# An antibody against an HMA domain, substitution by substitution

The starting design is an antibody Fv that sits across a helix and a neighbouring strand of its target, an HMA domain-containing protein from Bacteroidota.

Starting design: VH: QVQLVQSGAEVKETGESLNISCKVSGNSSTDYFISWVRQMPGNGLEWMGRIFLGDSFTNYRPSFQGHVTISADKSTSTAYLQWRSLKASDTAMYYCARDELIKLKRIGYNQAFDIWGQGTMVTVSS VL: EIVMTQSPLTLPVTPGAPASISCRSSQSLLRGKENNLLDWYLQKPGQSPQLLIYLASTRFSGVPDRFSGSGSGTDFTLKISRVEAEDVGVYYCMQSNRGGDFGQGTRLEIK

Target: MNTLKFKSNINCTGCLSKVTPVMNDEKAIQQWDVNLEHDDRTLTVETNDLSAEEVQKIVGKVGFKAQLIED

Modelled complex:
Amino acid sequence: MNTLKFKSNINCTGCLSKVTPVMNDEKAIQQWDVNLEHDDRTLTVETNDLSAEEVQKIVGKVGFKAQLIED
Amino acid sequence: QVQLVQSGAEVKETGESLNISCKVSGNSSTDYFISWVRQMPGNGLEWMGRIFLGDSFTNYRPSFQGHVTISADKSTSTAYLQWRSLKASDTAMYYCARDELIKLKRIGYNQAFDIWGQGTMVTVSS
Amino acid sequence: EIVMTQSPLTLPVTPGAPASISCRSSQSLLRGKENNLLDWYLQKPGQSPQLLIYLASTRFSGVPDRFSGSGSGTDFTLKISRVEAEDVGVYYCMQSNRGGDFGQGTRLEIK
């Protein structure tokens, strides 16, 4: 299980409404969340199988961007 | 209190165009989806598609894509369902519903139809 | 795209008796570890549908606790512990991702 964290432009409840179906469609995502209280709008994704690039592509389908936060 | 108020019943003939509406009234923003749901006489519910009021971002059930057009006017908080050429098989009750985001107590999100319009009966004679 | 199959299609019930409605999906509705994207709706005679249960088991605000939902993956159940006259109507399950697919409905009747 890998936890990927991204700085994102998912900045409002409406943005979450668009992102929710594409994230929930992805069976390789075990859990996900967006911290709307953080300046980075941190997108956290728990997955065994997805790369950062694949997550970026998923949110890109609905017009959002995510930049991997590396340790 | 948020309400979805739909336009009145329509009696039409095949080949005619039609535009029915769903107005969001009360204390509302435009930060949500409105879905359209068809109920043919004596039958169950069928989701047709949805539109985000704020920017007209639209999703269709594939079987309805190209057969109806879903649009919105955010200045009036109104969603529309439109036909260019009605068929007798379009005879049905049409509901609009608000697709509300429900944050889970744990990680994740879900959406549910928490508010429904009163329905618009469309009758198409051949 | 997901086929939702309900049974029975008609359910006659004596007032005060329990009722149970089954819903099966052609694909798993489980997302992640425990989130089942399944809702239940009731359409009373002459009315618009109303939300009863979301996420398979969470009652919507104002729904009496005699209604309960359970199940996971592809098999789900709505139970009414003690049917009342106002519970008459058609019950629909629906998968709740990317729009929705409804079951064909279960008409609950008082006999």
């Amino acid at each position: 299980m890998n936890t990927l964290k991204f700085k994102s432009n998912i900045n409002c409840t409406g943005c979450l409404s668009k992102v929710t179906p594409v994230m929930n469609d992805e069976k390789a995502i075990q859990q996900w969340d967006v911290n709307l209280e953080h300046d980075d709008r941190t997108l956290t994704v728990e997955t065994n199988d997805l790369s950062a690039e694949e997550v970026q592509k998923i949110v890109g389908k609905v017009g959002f961007k995510a930049q991997l936060i590396e340790d | 209190q948020v309400q979805l108020v739909q336009s009145g019943a329509e009696v039409k003939e095949t080949g005619e165009s039609l535009n029915i509406s769903c107005k969001v009234s009360g204390n509302s923003s435009t930060d949500y989806f409105i879905s359209w749901v068809r109920q043919m006489p004596g039958n169950g519910l069928e989701w047709m598609g949805r539109i985000f009021l704020g920017d007209s971002f639209t999703n269709y059930r594939p079987s309805f894509q190209g057969h109806v057009t879903i649009s919105a006017d955010k200045s009036t908080s109104t969603a529309y369902l439109q036909w260019r050429s009605l068929k007798a098989s379009d005879t049905a009750m049409y509901y609009c519903a608000r697709d509300e985001l429900i944050k889970l107590k744990r990680i994740g999100y879900n959406q549910a139809f928490d508010i429904w319009g009163q329905g618009t009966m469309v009758t198409v004679s051949s | 795209e997901i086929v939702m199959t309900q049974s029975p299609l008609t359910l006659p019930v004596t007032p005060g008796a329990p009722a149970s409605i089954s819903c099966r999906s052609s694909q798993s509705l489980l997302r992640g570890k425990e989130n089942n994207l399944l809702d239940w709706y009731l359409q009373k005679p002459g009315q618009s549908p109303q939300l009863l249960i979301y996420l398979a088991s969470t009652r919507f605000s104002g729904v009496p606790d005699r209604f309960s939902g359970s199940g996971s993956g592809t098999d789900f159940t709505l139970k009414i512990s003690r049917v009342e006259a106002e519970d008459v109507g058609v019950y629909y399950c629906m998968q709740s991702n990317r729009g929705g697919d409804f079951g064909q409905g279960t008409r609950l009747e008082i006999k």

Heavy-chain CDR-H1 and CDR-H2 cover the helix around target K18, CDR-H3 reaches the strand at target W32, and the light chain meets target N24 and D25. Numbering is sequential along each chain, and residues without a chain label are the target's. All structures are computed, and each effect reflects a model's assessment of the interface, with nothing measured. The starting design is the first running best.

## CDR-H3 between helix and strand

Trial 1. Heavy-chain Y109 lies against target L16, T20 and W32, hydrogen-bonds to D33, and bonds to N24 through its backbone. What does Y109G do?

Prediction: Computed affinity is about the same, and the substitution is not kept. The backbone bond survives, and shifted packing by heavy-chain F33 and F57 may offset the missing ring.

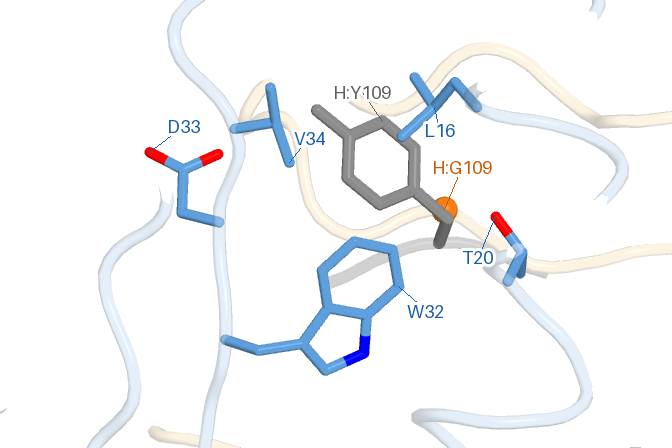
Heavy-chain Y109G near target L16, T20 and W32, with the old side chain gray, the new orange and target residues blue. Only one of the repeated predictions is pictured each time, with dashes for its possible hydrogen bonds; the discussion ignores those that don't recur across predictions.

Trial 2. Heavy-chain L101 shares target L16 and T20 with that tyrosine. How does heavy-chain L101G + Y109H fare?

Prediction: The calculation disfavors the pair and finds no reliable pose. Since the tyrosine ring was dispensable alone, losing the leucine is a plausible cause, though the histidine may contribute.

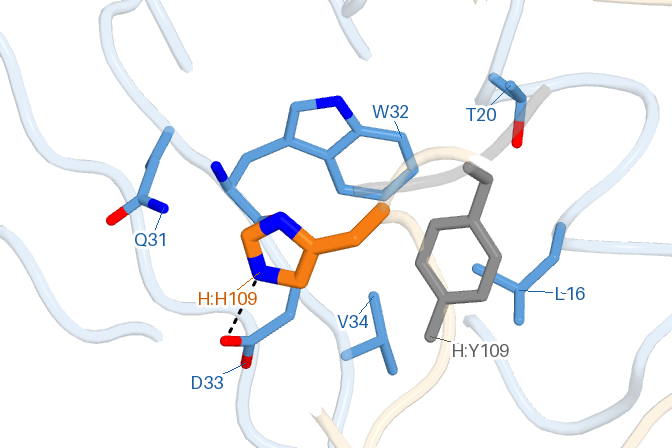
Heavy-chain Y109H near target L16, W32 and D33.

Trial 3. Heavy-chain R50 grazes target S17 and P21, and light-chain L37 rests on N24. What follows from heavy-chain R50F + Y109H + light-chain L37T?

Prediction: Predicted affinity decreases sharply. The binder cannot be placed with confidence, so contacts offer no explanation.

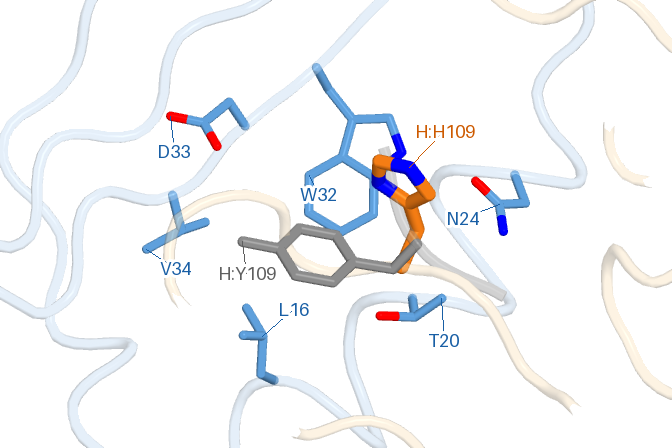
Heavy-chain Y109H near target T20, N24 and W32.

## CDR-L1 and CDR-H2 on either side

Trial 4. Light-chain R31 hydrogen-bonds to the backbone of target N24. What does R31K change?

Prediction: Modelled binding holds roughly steady, and the arginine stays. Lysine bonds to the backbone of E26 and I29 instead, apparently an even trade.

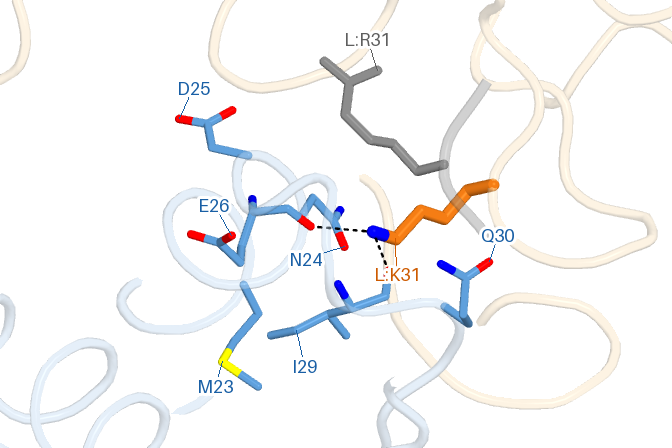
Light-chain R31K near target N24, E26 and I29.

Trial 5. Target K18 forms a salt bridge with heavy-chain D55 and leans on heavy-chain F57. What about D55Q + F57W?

Prediction: The pair is predicted to diminish binding, and the pose is uncertain. Neutral glutamine cannot keep the salt bridge, a likely cost that is inseparable here from the larger ring's effect.

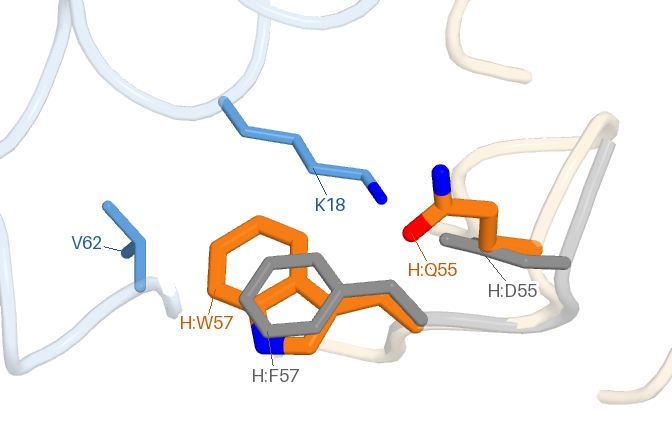
Heavy-chain D55Q + F57W laid onto the earlier pose, near target K18 and V62.

Trial 6. Heavy-chain R50 only brushes target S17 and P21. What does R50H do?

Prediction: Predicted affinity increases greatly, making this the running best. The histidine packs against P21, as does heavy-chain F33, while heavy-chain F52 moves from G14 to S17 and heavy-chain F57 gains V22. A compact ring probably suits proline's nonpolar face better than a long, charged arginine.

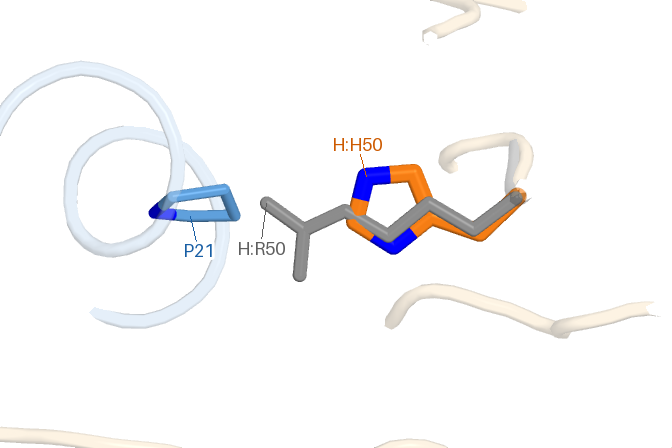
Heavy-chain R50H beside target P21, with the old binder laid onto the new pose.

Trial 7. Light-chain G32 makes slight contact with target Q31. How does G32Q compare?

Prediction: It is strongly disfavored by the calculation. Glutamine hydrogen-bonds to N24 and lies along Q30, Q31 and W32, but heavy-chain F33 and H50 lose P21. The added contacts seem to cost more valuable packing elsewhere.

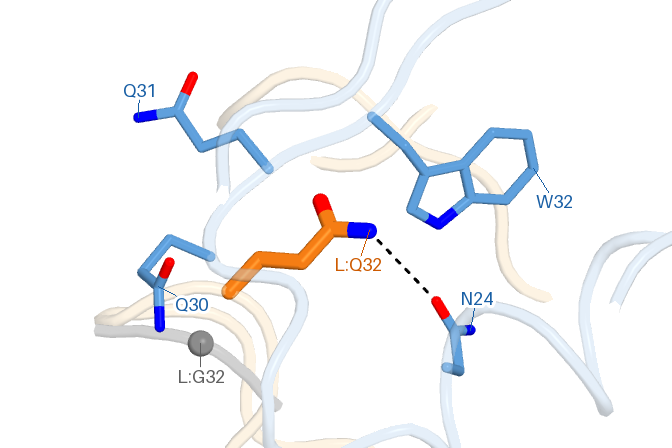
Light-chain G32Q near target N24, Q30, Q31 and W32, with the old binder laid onto the new pose.

## The helix face and its borders

Trial 8. Heavy-chain F57 covers target K18, V22 and V62, heavy-chain L101 meets L16, and light-chain G32 skims Q31. What follows from heavy-chain F57W + L101Q + light-chain G32A?

Prediction: Expected affinity decreases steeply. The pose shifts: tryptophan keeps only K18 and V62, glutamine moves to G14, and alanine grazes N24. Heavy-chain F33 and H50 again leave P21, which may explain the decline.

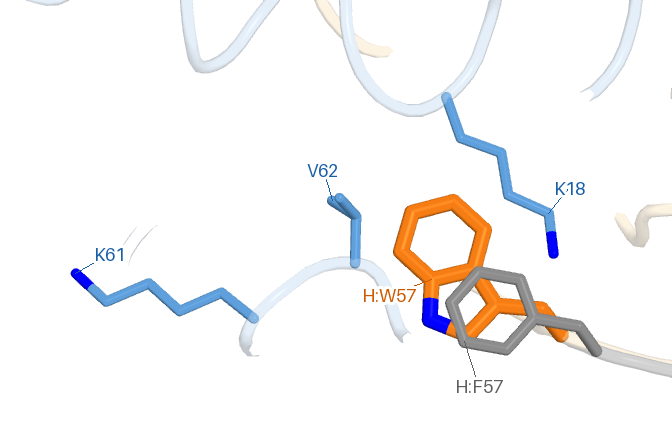
Heavy-chain F57W near target K18, K61 and V62, with the old binder laid onto the new pose.

Trial 9. Heavy-chain H50 and L101 rest on target P21 and L16, respectively. What does H50P + L101I do?

Prediction: The pair is predicted to diminish binding greatly. Isoleucine holds L16 and adds T20, but proline makes no lasting contact. Losing the histidine's packing is the likelier cause, and proline may also strain the backbone.

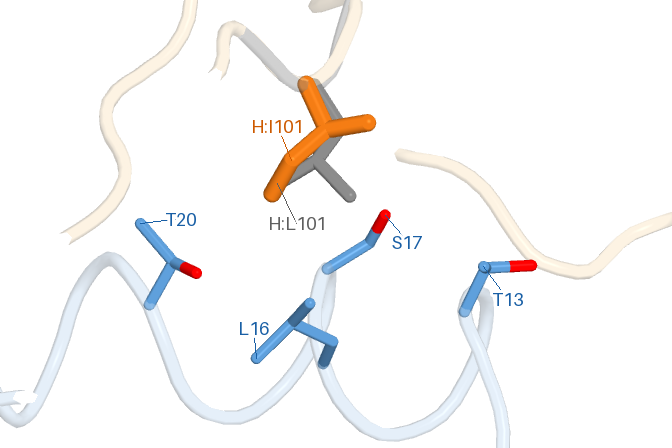
Heavy-chain L101I near target L16 and T20.

Trial 10. Heavy-chain F33 contacts target K18 and P21, heavy-chain Y109 covers L16 and W32, and light-chain R31 bonds to N24. How does heavy-chain F33H + Y109D + light-chain R31A fare?

Prediction: The calculation heavily disfavors it and yields no dependable pose. Making two aromatic sites more polar while removing a hydrogen-bond donor may weaken several contacts at once.

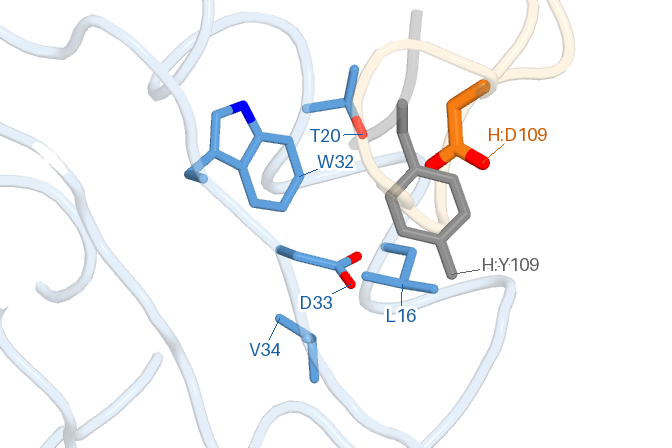
Heavy-chain Y109D laid onto the earlier pose, near target L16, W32 and D33.

Trial 11. Heavy-chain K103 scarcely reaches target D33, and light-chain N97 brushes N24. What about heavy-chain K103R + light-chain N97L?

Prediction: The pair is predicted to boost binding and joins the running best. Arginine forms a salt bridge with D33, while leucine remains marginal at N24. The arginine's longer reach and broad charged group probably help, although neither substitution is tested alone.

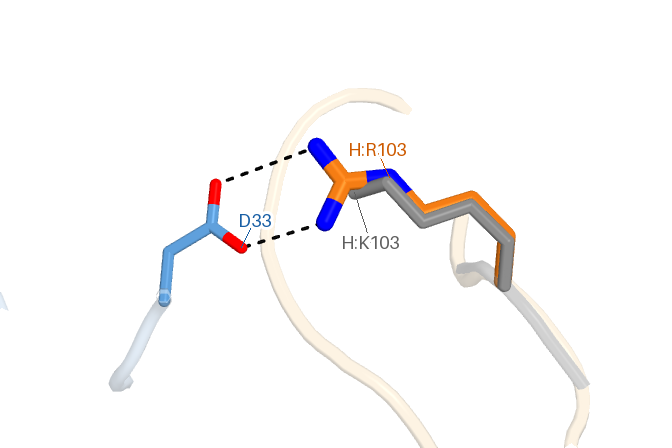
Heavy-chain K103R beside target D33.

Trial 12. Heavy-chain F33 lies on target K18 and P21, heavy-chain R103 pairs with D33, and light-chain L97 grazes N24. What follows from heavy-chain F33L + R103K + light-chain L97N?

Prediction: Modelled affinity decreases sharply. The salt bridge disappears, asparagine still only skims N24, and the new leucine touches S17 and P21 but not K18. Undoing the previous gain and removing the ring may both matter.

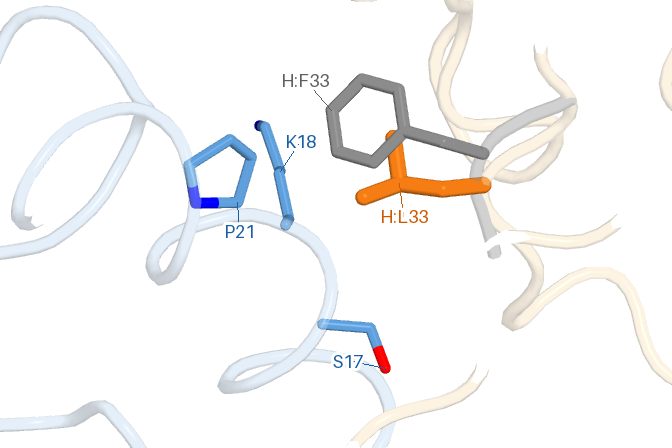
Heavy-chain F33L near target S17, K18 and P21.

Trial 13. Heavy-chain F52 covers target S17 and K18, while heavy-chain L101 and Y109 share L16. What does F52H + L101F + Y109K do?

Prediction: This combination is strongly disfavored by the calculation, with no trustworthy pose. Extra bulk and charge near the nonpolar L16 could be responsible, but no contacts confirm this.

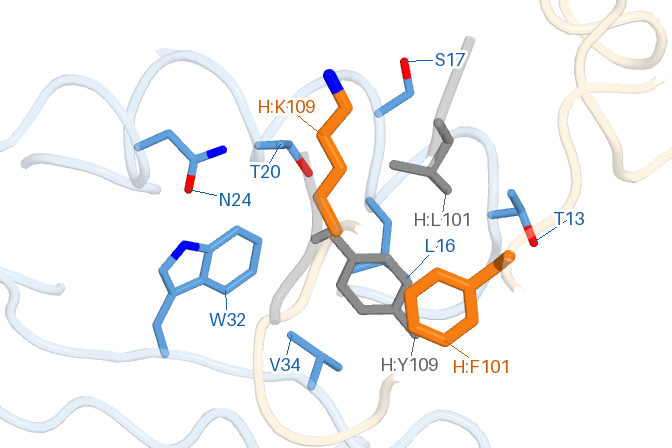
Heavy-chain L101F + Y109K near target L16, T20 and W32.

Trial 14. Heavy-chain F33 meets target K18 and P21, heavy-chain A112 has no stable contact, and light-chain R98 lies against D25 and the similarly positive K27. How does heavy-chain F33L + A112R + light-chain R98K compare?

Prediction: A large decrease in affinity is predicted, and the placement is unresolved. Both trials containing heavy-chain F33L fare badly, suggesting that the ring matters, though the bulky new arginine could also interfere.

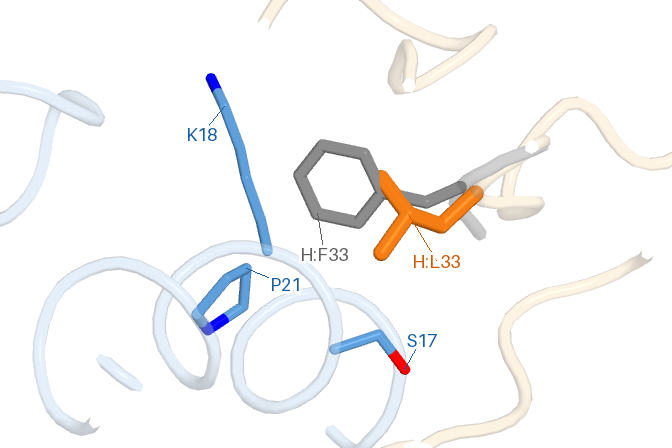
Heavy-chain F33L laid onto the earlier pose, near target S17, K18 and P21.

## Around target N24 and the strand

Trial 15. In the running best, light-chain L37 has no consistent target contact. What does L37F do?

Prediction: It is predicted to diminish binding substantially. Phenylalanine reaches N24 and light-chain R98 gains a salt bridge with D25, yet heavy-chain F33 and H50 lose P21. As in trial 7, added bulk in CDR-L1 appears to displace the heavy chain.

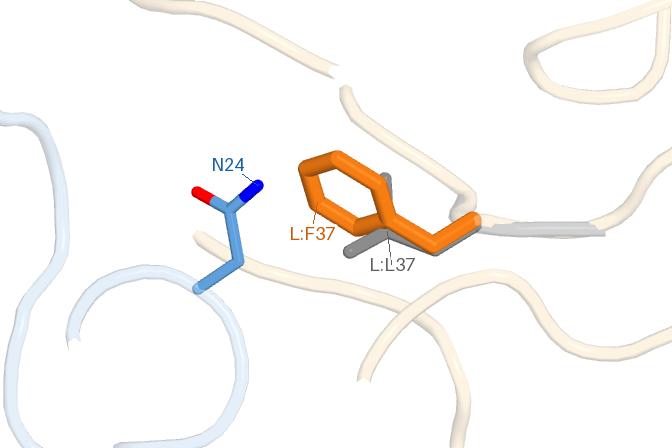
Light-chain L37F beside target N24, with the old binder laid onto the new pose.

Trial 16. Heavy-chain L101 touches target L16, heavy-chain I107 rests on D33, and heavy-chain G108 skims W32 and D33. What about L101I + I107L + G108L?

Prediction: Computed affinity decreases greatly, and no convincing pose emerges. The loop may need glycine's small size or flexibility beside the strand, but the three effects cannot be separated.

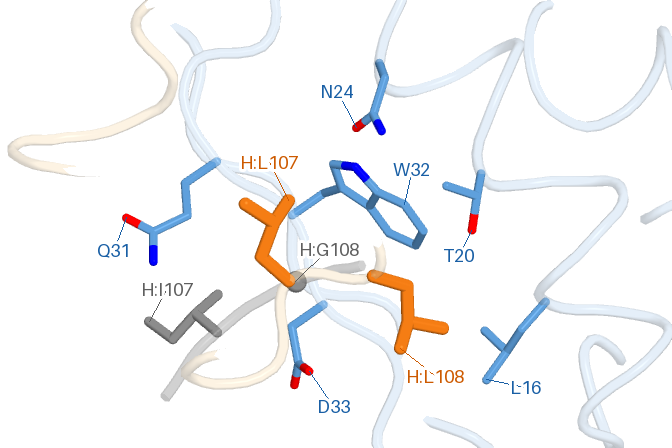
Heavy-chain I107L + G108L near target Q31, W32 and D33.

Trial 17. Heavy-chain R103 pairs with target D33, while heavy-chain N110 and light-chain R31 hydrogen-bond to N24. What follows from heavy-chain R103K + N110T + light-chain R31K?

Prediction: The calculation disfavors the set. The salt bridge goes, and these bonds to N24 fade to glancing contacts. Although chemically similar, the replacements probably lack the necessary reach or geometry.

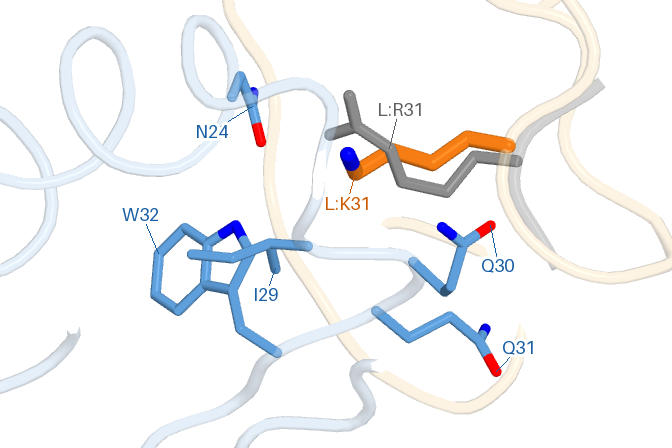
Light-chain R31K near target N24, I29 and Q30.

Trial 18. Heavy-chain F57 covers target K18, V22 and V62, heavy-chain I107 meets D33, and heavy-chain Q111 touches T20 and bonds to the S17 backbone. How does F57Y + I107G + Q111L fare?

Prediction: Predicted affinity increases, and all three are carried forward. Tyrosine retains K18 and V62, glycine lightly touches the strand, and leucine settles against P21. More nonpolar cover for that proline is a plausible reason, though no substitution is isolated.

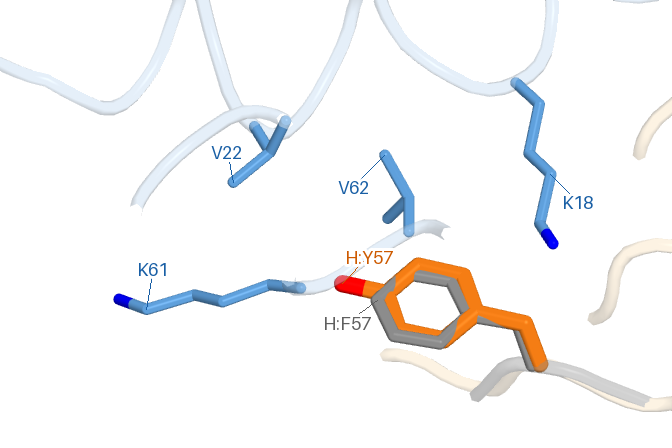
Heavy-chain F57Y near target K18, V22 and V62.

## The whole interface

The overall best design carries heavy-chain R50H + F57Y + K103R + I107G + Q111L + light-chain N97L, and its predicted affinity is far above that of the start.

Final design: VH: QVQLVQSGAEVKETGESLNISCKVSGNSSTDYFISWVRQMPGNGLEWMGHIFLGDSYTNYRPSFQGHVTISADKSTSTAYLQWRSLKASDTAMYYCARDELIRLKRGGYNLAFDIWGQGTMVTVSS VL: EIVMTQSPLTLPVTPGAPASISCRSSQSLLRGKENNLLDWYLQKPGQSPQLLIYLASTRFSGVPDRFSGSGSGTDFTLKISRVEAEDVGVYYCMQSLRGGDFGQGTRLEIK

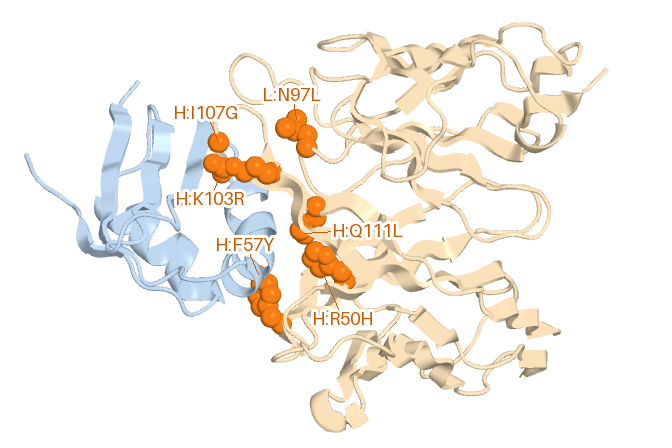
The final complex, with the target pale blue, the binder pale orange and side chains that differ from the start as orange spheres.

The predictions chiefly favor close packing around target P21, supplied by a compact histidine at heavy-chain 50, an aromatic ring at heavy-chain 33 and a leucine at heavy-chain 111. Only the histidine's benefit is shown in isolation. Along the same helix, favored designs keep aromatic heavy-chain residues 52 and 57 against K18 and nonpolar heavy-chain L101 against L16.

Around this packing, they pair acidic heavy-chain D55 with K18 and long, basic heavy-chain R103 with D33, while heavy-chain N110 and light-chain R31 hydrogen-bond to N24. They also retain glycine at heavy-chain 108 beside the strand. Heavy-chain 109 bonds to N24 through its backbone, and its ring is dispensable at least in the starting design.

The calculation argues against enlarging light-chain G32 or L37, and against replacing several established contacts with more polar side chains at once. In these trials, new contacts never make up for losing the packing on target P21.